The target is the thiol reductase thioredoxin from Burkholderiales.

Target sequence: MGSQAVPALPASQDRAWWVVCFCAQWCGVCREFRDAFDALAQQQPALRMAWVDVEDDEDIVGDLDVETFPTILVAGEGRVRFFGPVLPQMAVLARMVAVLQAGKDEGEADAAAQALFQRVLGSR

Starting binder: NFYDGFTDYELAYFIAQVLGTAYAYRYFRRRGLRPRDGTEEYERAYYYYFELFFKFLKKLLGV

Structure prediction before any mutation:
Amino acid sequence: MGSQAVPALPASQDRAWWVVCFCAQWCGVCREFRDAFDALAQQQPALRMAWVDVEDDEDIVGDLDVETFPTILVAGEGRVRFFGPVLPQMAVLARMVAVLQAGKDEGEADAAAQALFQRVLGSR
Amino acid sequence: NFYDGFTDYELAYFIAQVLGTAYAYRYFRRRGLRPRDGTEEYERAYYYYFELFFKFLKKLLGV
């Protein structure tokens, strides 16, 4: 028998939406995008936001090469819904989240992106 | 669509930025170099590839 129960995540976290940015400090586009990313976080406080540096957080990125910047991962209810480059503007990021929240949960089959997301969750 | 309302010019800029970051990073990775140790060189590589792709894409899209 298990001797210790792991607490269940709150129901709100089971339905949580995550926006994860993969970037690097030496990249000028990333430095500019940080403002848009922080603005979205302020506008939509229900979003779970994470900023991952591909060199400082190499243990999270693992063997998956992220080579375009900024690269965004959007997950809803534990599933990756989008993984790819994004125009570094708050309005685009906000629209992407809204479209993915309204759409069907069938757009993401990439096992590597799903594993990456799980590593992000484990680092929190 | 995430990019509804964007002009061909704006989309060309976006694609050139994506390709510029990718090619500049690959330049360092293929040589075993860290962009952190050569930020000025990374910046030059990024702008070189960005301008190359942006010029090509603008011509391709008629902008």

Every structure and binding outcome here comes from computation, not from experiment.

Problem: Gln17, in the binder's first helix, rests against the target's Val29 and Pro88. What does Gln17Tyr do?

Solution: It is predicted to be very harmful, and the starting binder remains the current lead. No reliable bound arrangement emerges, perhaps because a rigid ring cannot fit where the slimmer, flexible glutamine lies.

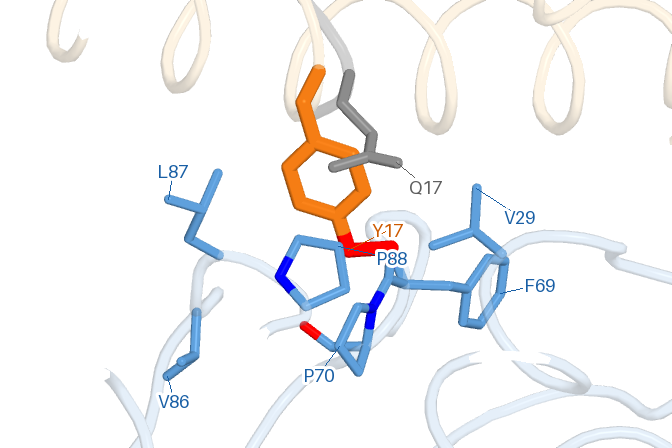
Gln17Tyr near target Val29, Val86 and Pro88, with the old side chain gray, the new one orange and target residues blue. Throughout, dashed lines are the polar contacts of just the one model drawn; the discussion ignores those that don't recur across predictions.

Problem: Neither Gly5, in the binder's opening loop, nor Glu43, in its second helix, touches the target steadily. How does Gly5His+Glu43Asp fare?

Solution: It comes out far ahead in the prediction and becomes the current lead. Asp43 forms a salt bridge with target Arg31 and a hydrogen bond to the backbone of target Gly28, while His5 only grazes target Arg95. Elsewhere, binder Gln17 gains a hydrogen bond to the backbone of target Val86, and binder Tyr3 shifts its bond from target Leu87 to Pro85. The shorter acid may position its charge better, though neither replacement is tested alone.

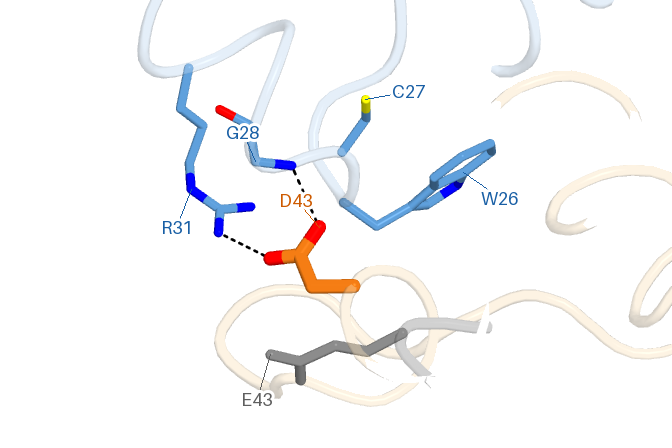
Glu43Asp beside target Gly28 and Arg31.

Problem: In the first helix, Phe14 covers target Pro85, Val86 and Leu87, Ala22 brushes target Glu67 and Thr68, and Arg29 pairs with target Asp65 and Glu67. Arg34, in the loop between the helices, pairs with target Glu55 and Asp56. What follows from Phe14Met+Ala22Gly+Arg29Gln+Arg34Ile?

Solution: A large predicted loss follows, with no dependable placement on the target. Removing positive charges and putting flexible glycine in a helix could both contribute.

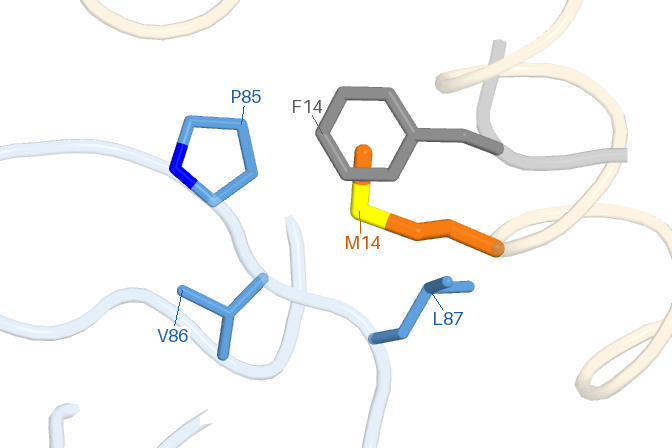
Phe14Met, overlaid on the earlier pose, with target Pro85, Val86 and Leu87.

Problem: Binder Phe6 leans on target Leu87, and Tyr42, in the second helix, on target Trp26 and Cys27. Loop residues Arg36 and Asp37 skim target Trp26, with Asp37 also near target Gln25. Does Phe6Met+Arg36His+Asp37Leu+Tyr42Phe help?

Solution: The variant falls far behind in the prediction. Its bound position is uncertain, so contacts cannot show which replacement is responsible.

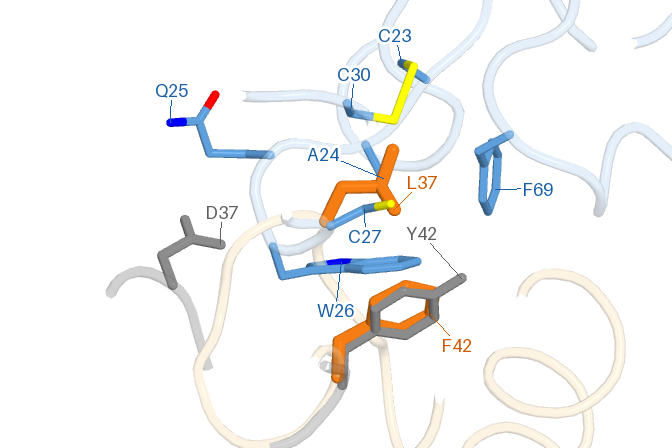
Tyr42Phe and Asp37Leu, overlaid on the earlier pose, near target Gln25, Trp26 and Cys27.

Problem: Binder Phe14 lies across target Pro85, Val86 and Leu87. What happens when Phe14Tyr adds a hydroxyl to its ring?

Solution: The predicted loss is large. Tyr14 hydrogen-bonds to the backbone of target Pro85 and still meets Val86 and Leu87. A polar group must shed water to enter a greasy site, and the new bond may not repay that cost.

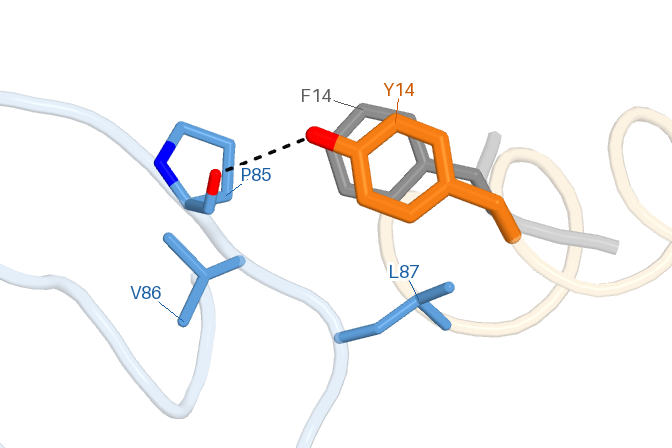
Phe14Tyr against target Pro85, Val86 and Leu87.

Problem: Along the first helix, Phe14 covers target Pro85 to Leu87, and Tyr25 meets target Trp26, Glu67 and Phe69. Binder Arg26 and Arg29 pair with target Glu67, and Arg29 also with Asp65. How does Phe14Leu+Tyr25Val+Arg26Lys+Arg29Val compare?

Solution: It is predicted to be very harmful and yields no convincing complex. Valine is short, uncharged and poorly suited to helices, which may matter here.

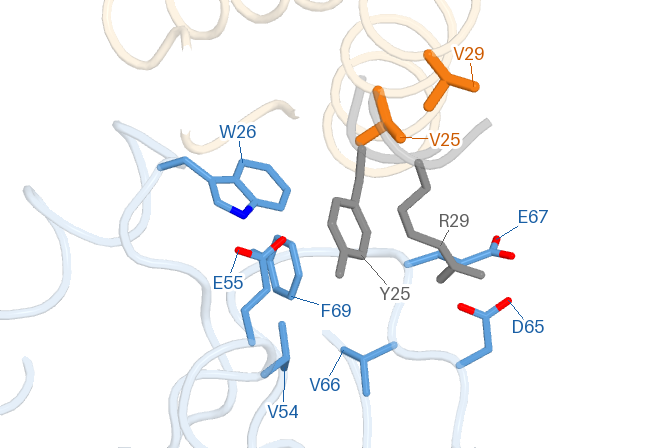
Tyr25Val and Arg29Val near target Trp26, Asp65, Glu67 and Phe69.

Problem: Binder Tyr25 sits among target Trp26, Glu67 and Phe69. What is the effect of removing its hydroxyl through Tyr25Phe?

Solution: The variant comes out behind in the prediction. Phe25 keeps target Trp26 and Glu67 but loses Phe69, and contacts shift along the helix. The hydroxyl may help seat the ring on this partly polar surface.

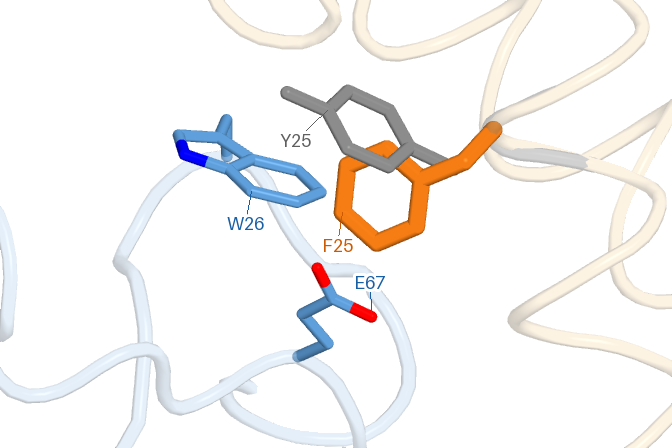
Tyr25Phe by target Trp26 and Glu67, with the old binder overlaid on the new pose.

Problem: Phe2, in the opening loop, nestles among target Phe82, Met96, Val99 and Leu100, while binder Arg34 pairs with target Glu55 and Asp56. What does Phe2Ile+Arg34Asn bring?

Solution: It brings a predicted loss. Ile2 no longer reaches target Leu100 and Asn34 has no lasting contact, although binder Arg36 takes over the salt bridges. Either the smaller hydrophobic side chain or the missing charge could be the cause.

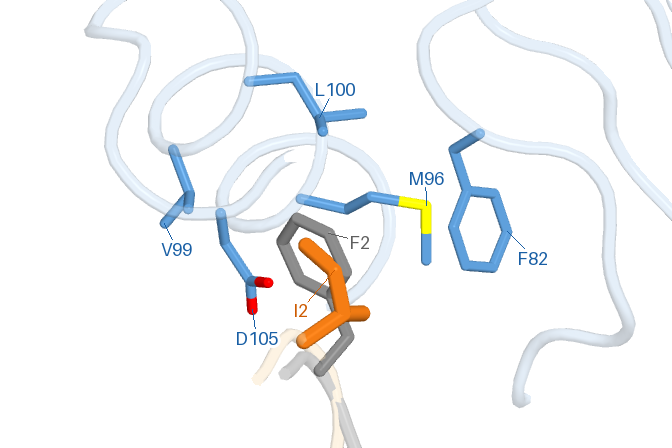
Phe2Ile among target Phe82, Met96, Val99 and Leu100.

Problem: Thr21, in the first helix, touches target Thr68 and Phe69 and hydrogen-bonds to the latter's backbone. Is Thr21Phe an improvement?

Solution: It is predicted to be very harmful, leaving no trustworthy bound structure. Phenylalanine is bulkier and its side chain cannot make that bond, which this version of the binder may be unable to accommodate.

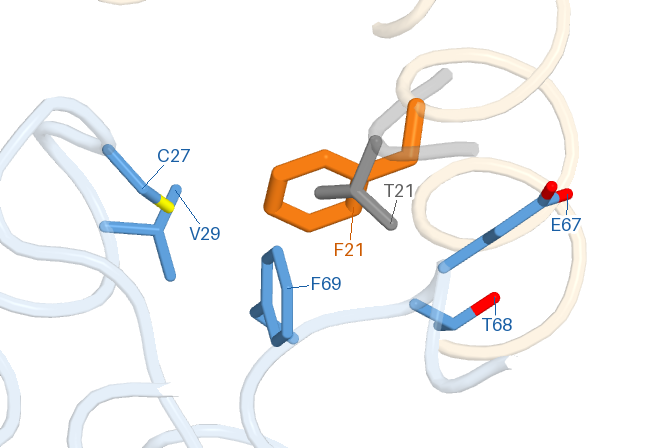
Thr21Phe near target Glu67, Thr68 and Phe69.

Problem: Binder Arg29 forms salt bridges with target Asp65 and Glu67, whereas binder Arg36 just brushes target Trp26. Where does Arg29Ala+Arg36Tyr land?

Solution: Far behind in the prediction, without a well-defined complex. Both replacements remove positive charge near an acidic part of the target, a plausible reason.

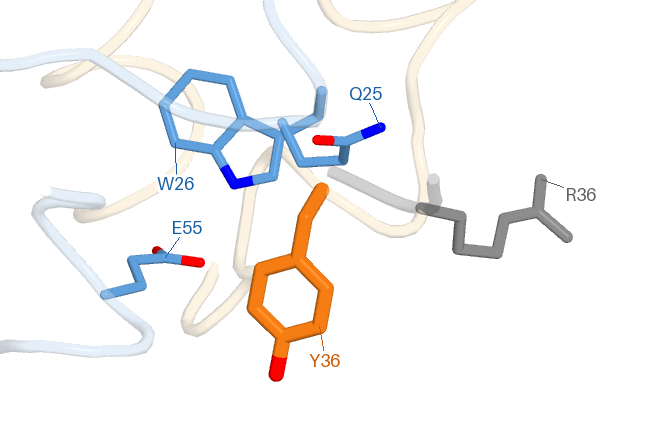
Arg36Tyr, overlaid on the earlier pose, with target Gln25, Trp26 and Glu55.

Problem: Binder Arg34 engages target Glu55 and Asp56, and binder Tyr42 lies against target Trp26 and Cys27. What about Arg34Ile+Tyr42Ile?

Solution: This is a large predicted loss, and the binder cannot be placed reliably. Isoleucine offers neither a charge nor a flat aromatic face, and either absence might count.

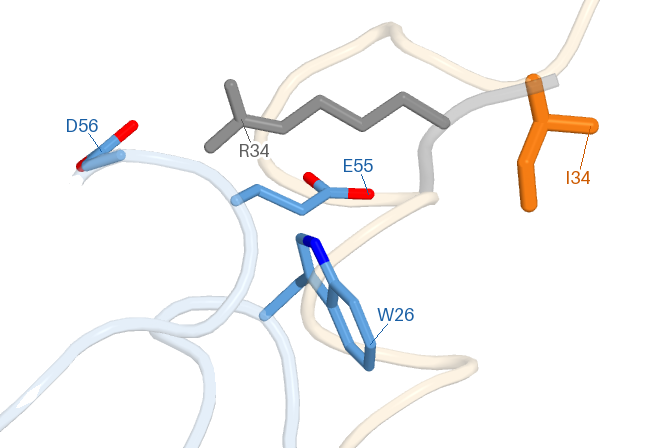
Arg34Ile, overlaid on the earlier pose, near target Trp26, Glu55 and Asp56.

Problem: Binder Phe6 and Phe14 share target Leu87, with Phe14 also on Pro85 and Val86. Binder Asp37 grazes target Gln25 and Trp26, and Asp43 bonds to target Gly28 and Arg31. How does Phe6Val+Phe14Ser+Asp37Thr+Asp43Leu do?

Solution: The combination is predicted to be very harmful. No clear binding mode appears, possibly because it gives up hydrophobic bulk and the aspartate's polar bonds together.

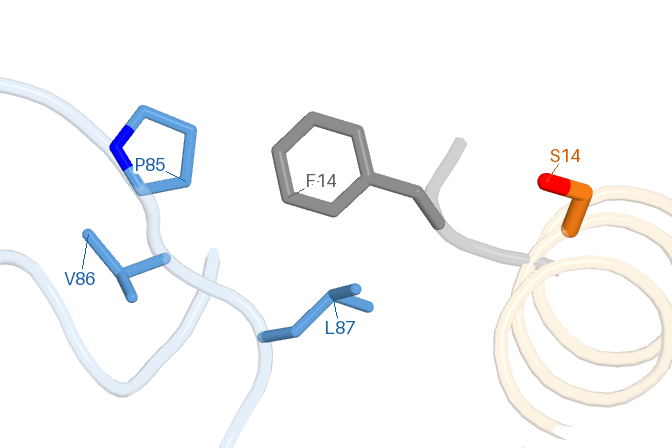
Phe14Ser beside target Pro85, Val86 and Leu87.

Problem: Binder His5 skims target Arg95, Phe14 covers target Pro85 to Leu87, Thr21 meets target Thr68 and Phe69, and Tyr42 touches target Trp26 and Cys27. What results from His5Gly+Phe14Leu+Thr21Phe+Tyr42Phe?

Solution: It comes out behind in the prediction, though less so than Thr21Phe alone. Leu14 keeps the old contacts, and Phe21 spreads over target Trp26, Glu67, Thr68 and Phe69 without the backbone hydrogen bond. Gly5 loses touch, and Phe42 retains only target Trp26. A ring can apparently fit at position 21 in some settings, but may not make up for the bond.

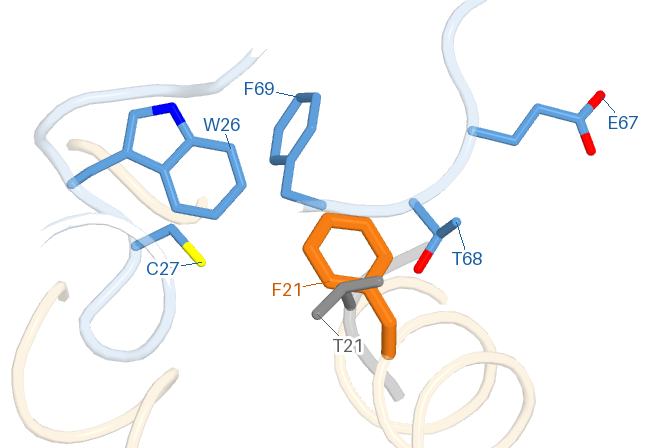
Thr21Phe among target Trp26, Glu67, Thr68 and Phe69.

Problem: Tyr13, in the first helix, rests on target Leu87. Does Tyr13Phe make a difference?

Solution: It is predicted to be harmless but no better, so it is not carried forward. Phe13 keeps the same contact, suggesting that the ring does the work here.

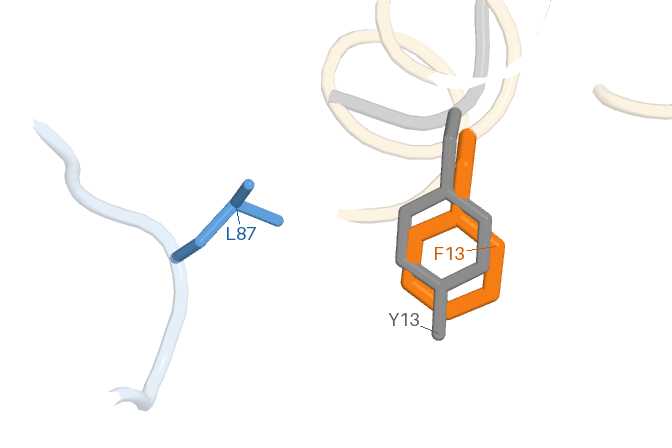
Tyr13Phe next to target Leu87.

Problem: Val18, midway along the first helix, fits against target Thr68 and Pro85. What does Val18Gln do?

Solution: The prediction puts it far behind, with no settled position on the target. A longer, polar side chain probably suits this spot less than compact, nonpolar valine.

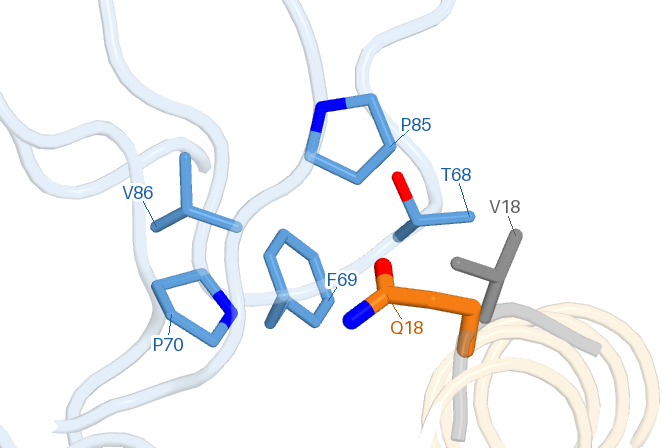
Val18Gln near target Thr68, Pro70 and Pro85.

Problem: Binder His5 lightly touches target Arg95, and Phe14 spans target Pro85 to Leu87. How does His5Gly+Phe14Leu fare by itself?

Solution: The pair gives a large predicted loss and no credible complex. It does less harm when accompanied by Thr21Phe+Tyr42Phe, so the effects do not simply add. The contacts do not explain why.

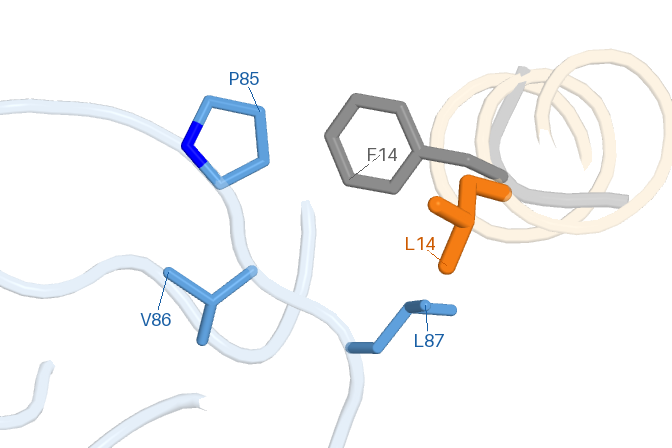
Phe14Leu, overlaid on the earlier pose, with target Pro85, Val86 and Leu87.

Problem: Binder Arg26, in the first helix, forms a salt bridge with target Glu67. What changes with Arg26His?

Solution: The replacement is predicted to be harmful. His26 touches and hydrogen-bonds to Glu67, but the salt bridge is gone, as is that between binder Arg34 and target Glu55. Mostly neutral histidine is probably a poorer partner for this acidic patch.

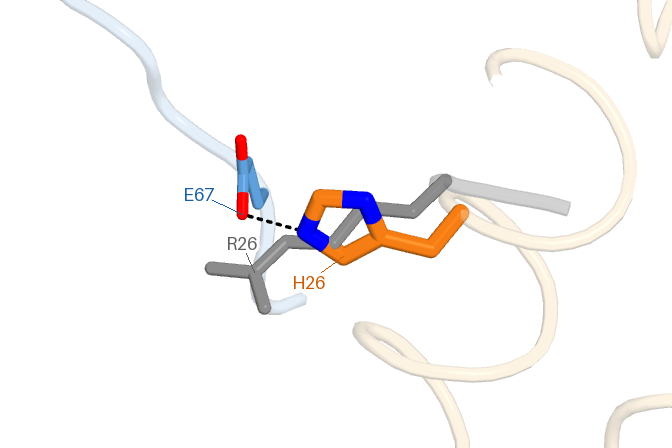
Arg26His beside target Glu67.

Problem: Binder Tyr42 lies against target Trp26 and Cys27. How does the larger ring of Tyr42Trp perform?

Solution: It is predicted to be helpful, and this variant becomes the current lead. Trp42 touches only target Trp26. Farther away, binder Phe2 trades target Leu100 for Val92 and Arg95, binder His5 gains a backbone hydrogen bond with Arg95, and binder Phe14 loses target Val86 and Leu87. The broader ring may suit the target's tryptophan, though the distant shifts could also contribute.

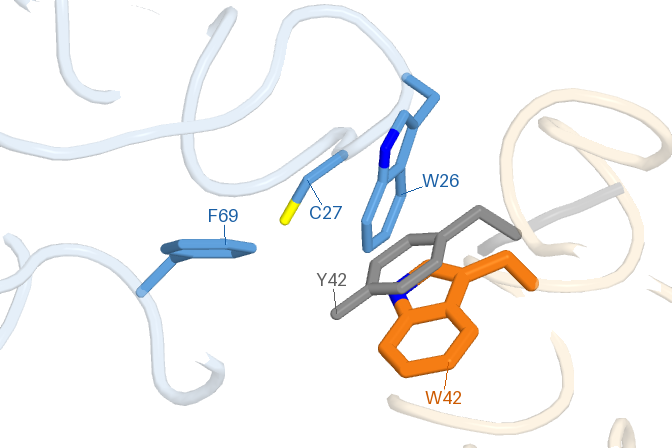
Tyr42Trp near target Trp26, Cys27 and Phe69.

Problem: In the current lead, Phe6 touches target Leu87, Phe14 meets only target Pro85, Thr21 grazes target Glu67 and Thr68, and loop residue Gly38 has no regular partner. What does Phe6Leu+Phe14Leu+Thr21Gln+Gly38Asn produce?

Solution: A predicted gain makes it the current lead. Leu6 keeps target Leu87, Leu14 reaches target Pro85, Val86 and Leu87, and Asn38 stays unengaged. Gln21 lies against target Thr68 and Phe69 and restores the hydrogen bond to the Phe69 backbone. Binder Val18 and Tyr25 also regain target Pro85 and Trp26, respectively. The first helix may be better seated, but no single replacement can take the credit, particularly as Phe14Leu also appears in losing variants.

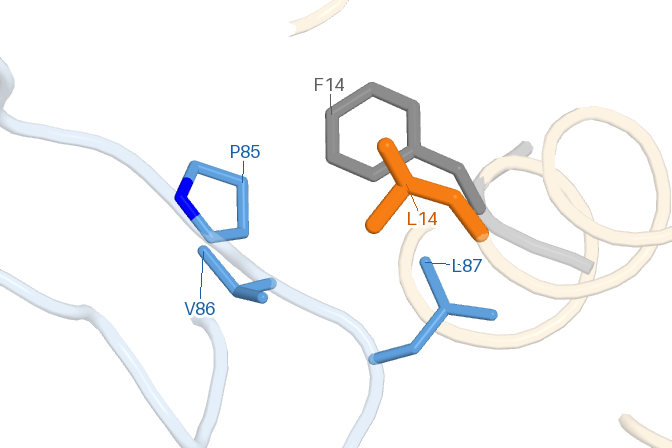
Phe14Leu against target Pro85, Val86 and Leu87.

This last variant is the best overall and comes out far ahead of the starting binder in the prediction, with a confidently modelled interface. It carries Gly5His+Phe6Leu+Phe14Leu+Thr21Gln+Gly38Asn+Tyr42Trp+Glu43Asp.

Final binder: NFYDHLTDYELAYLIAQVLGQAYAYRYFRRRGLRPRDNTEEWDRAYYYYFELFFKFLKKLLGV

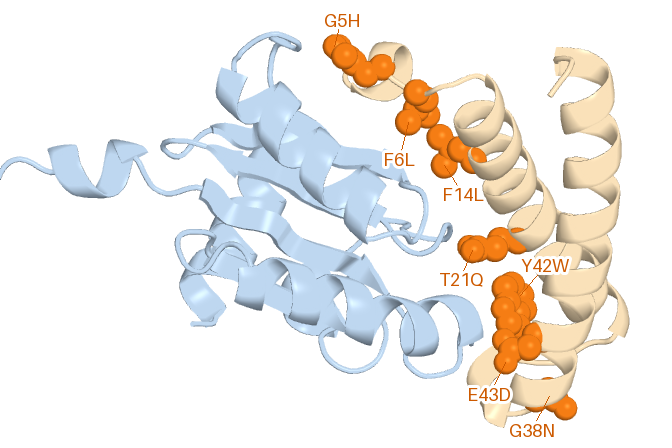
The final complex, with the target pale blue, the binder pale orange and side chains that differ from the start as orange spheres.

Against this target, the predictions favor hydrophobic cover combined with hydrogen bonds to its backbone. Binder Phe2 occupies the patch formed by target Phe82, Val92, Met96 and Val99. Nonpolar side chains at binder positions 6 and 14, a ring at 13 and compact valine at 18 cover the target stretch from Pro85 to Pro88. Glutamines at 17 and 21 supply bonds to the backbone of target Phe69, with Gln17 also reaching Val86.

Around target Trp26, the predictions favor aromatic side chains, tyrosine at binder position 25 and tryptophan at 42, with aspartate at 43 facing target Gly28 and Arg31. They also favor keeping the arginines at binder positions 26, 29, 34 and 36 near the target's acids, although only Arg36 forms a salt bridge in the final model and only Arg26 is tested alone.

The predictions discourage tyrosine at binder positions 14 or 17, glutamine at 18, phenylalanine at 21 or 25, and histidine at 26. Leucine at 14 is favored only in the final combination, so it is best judged together with its neighbors.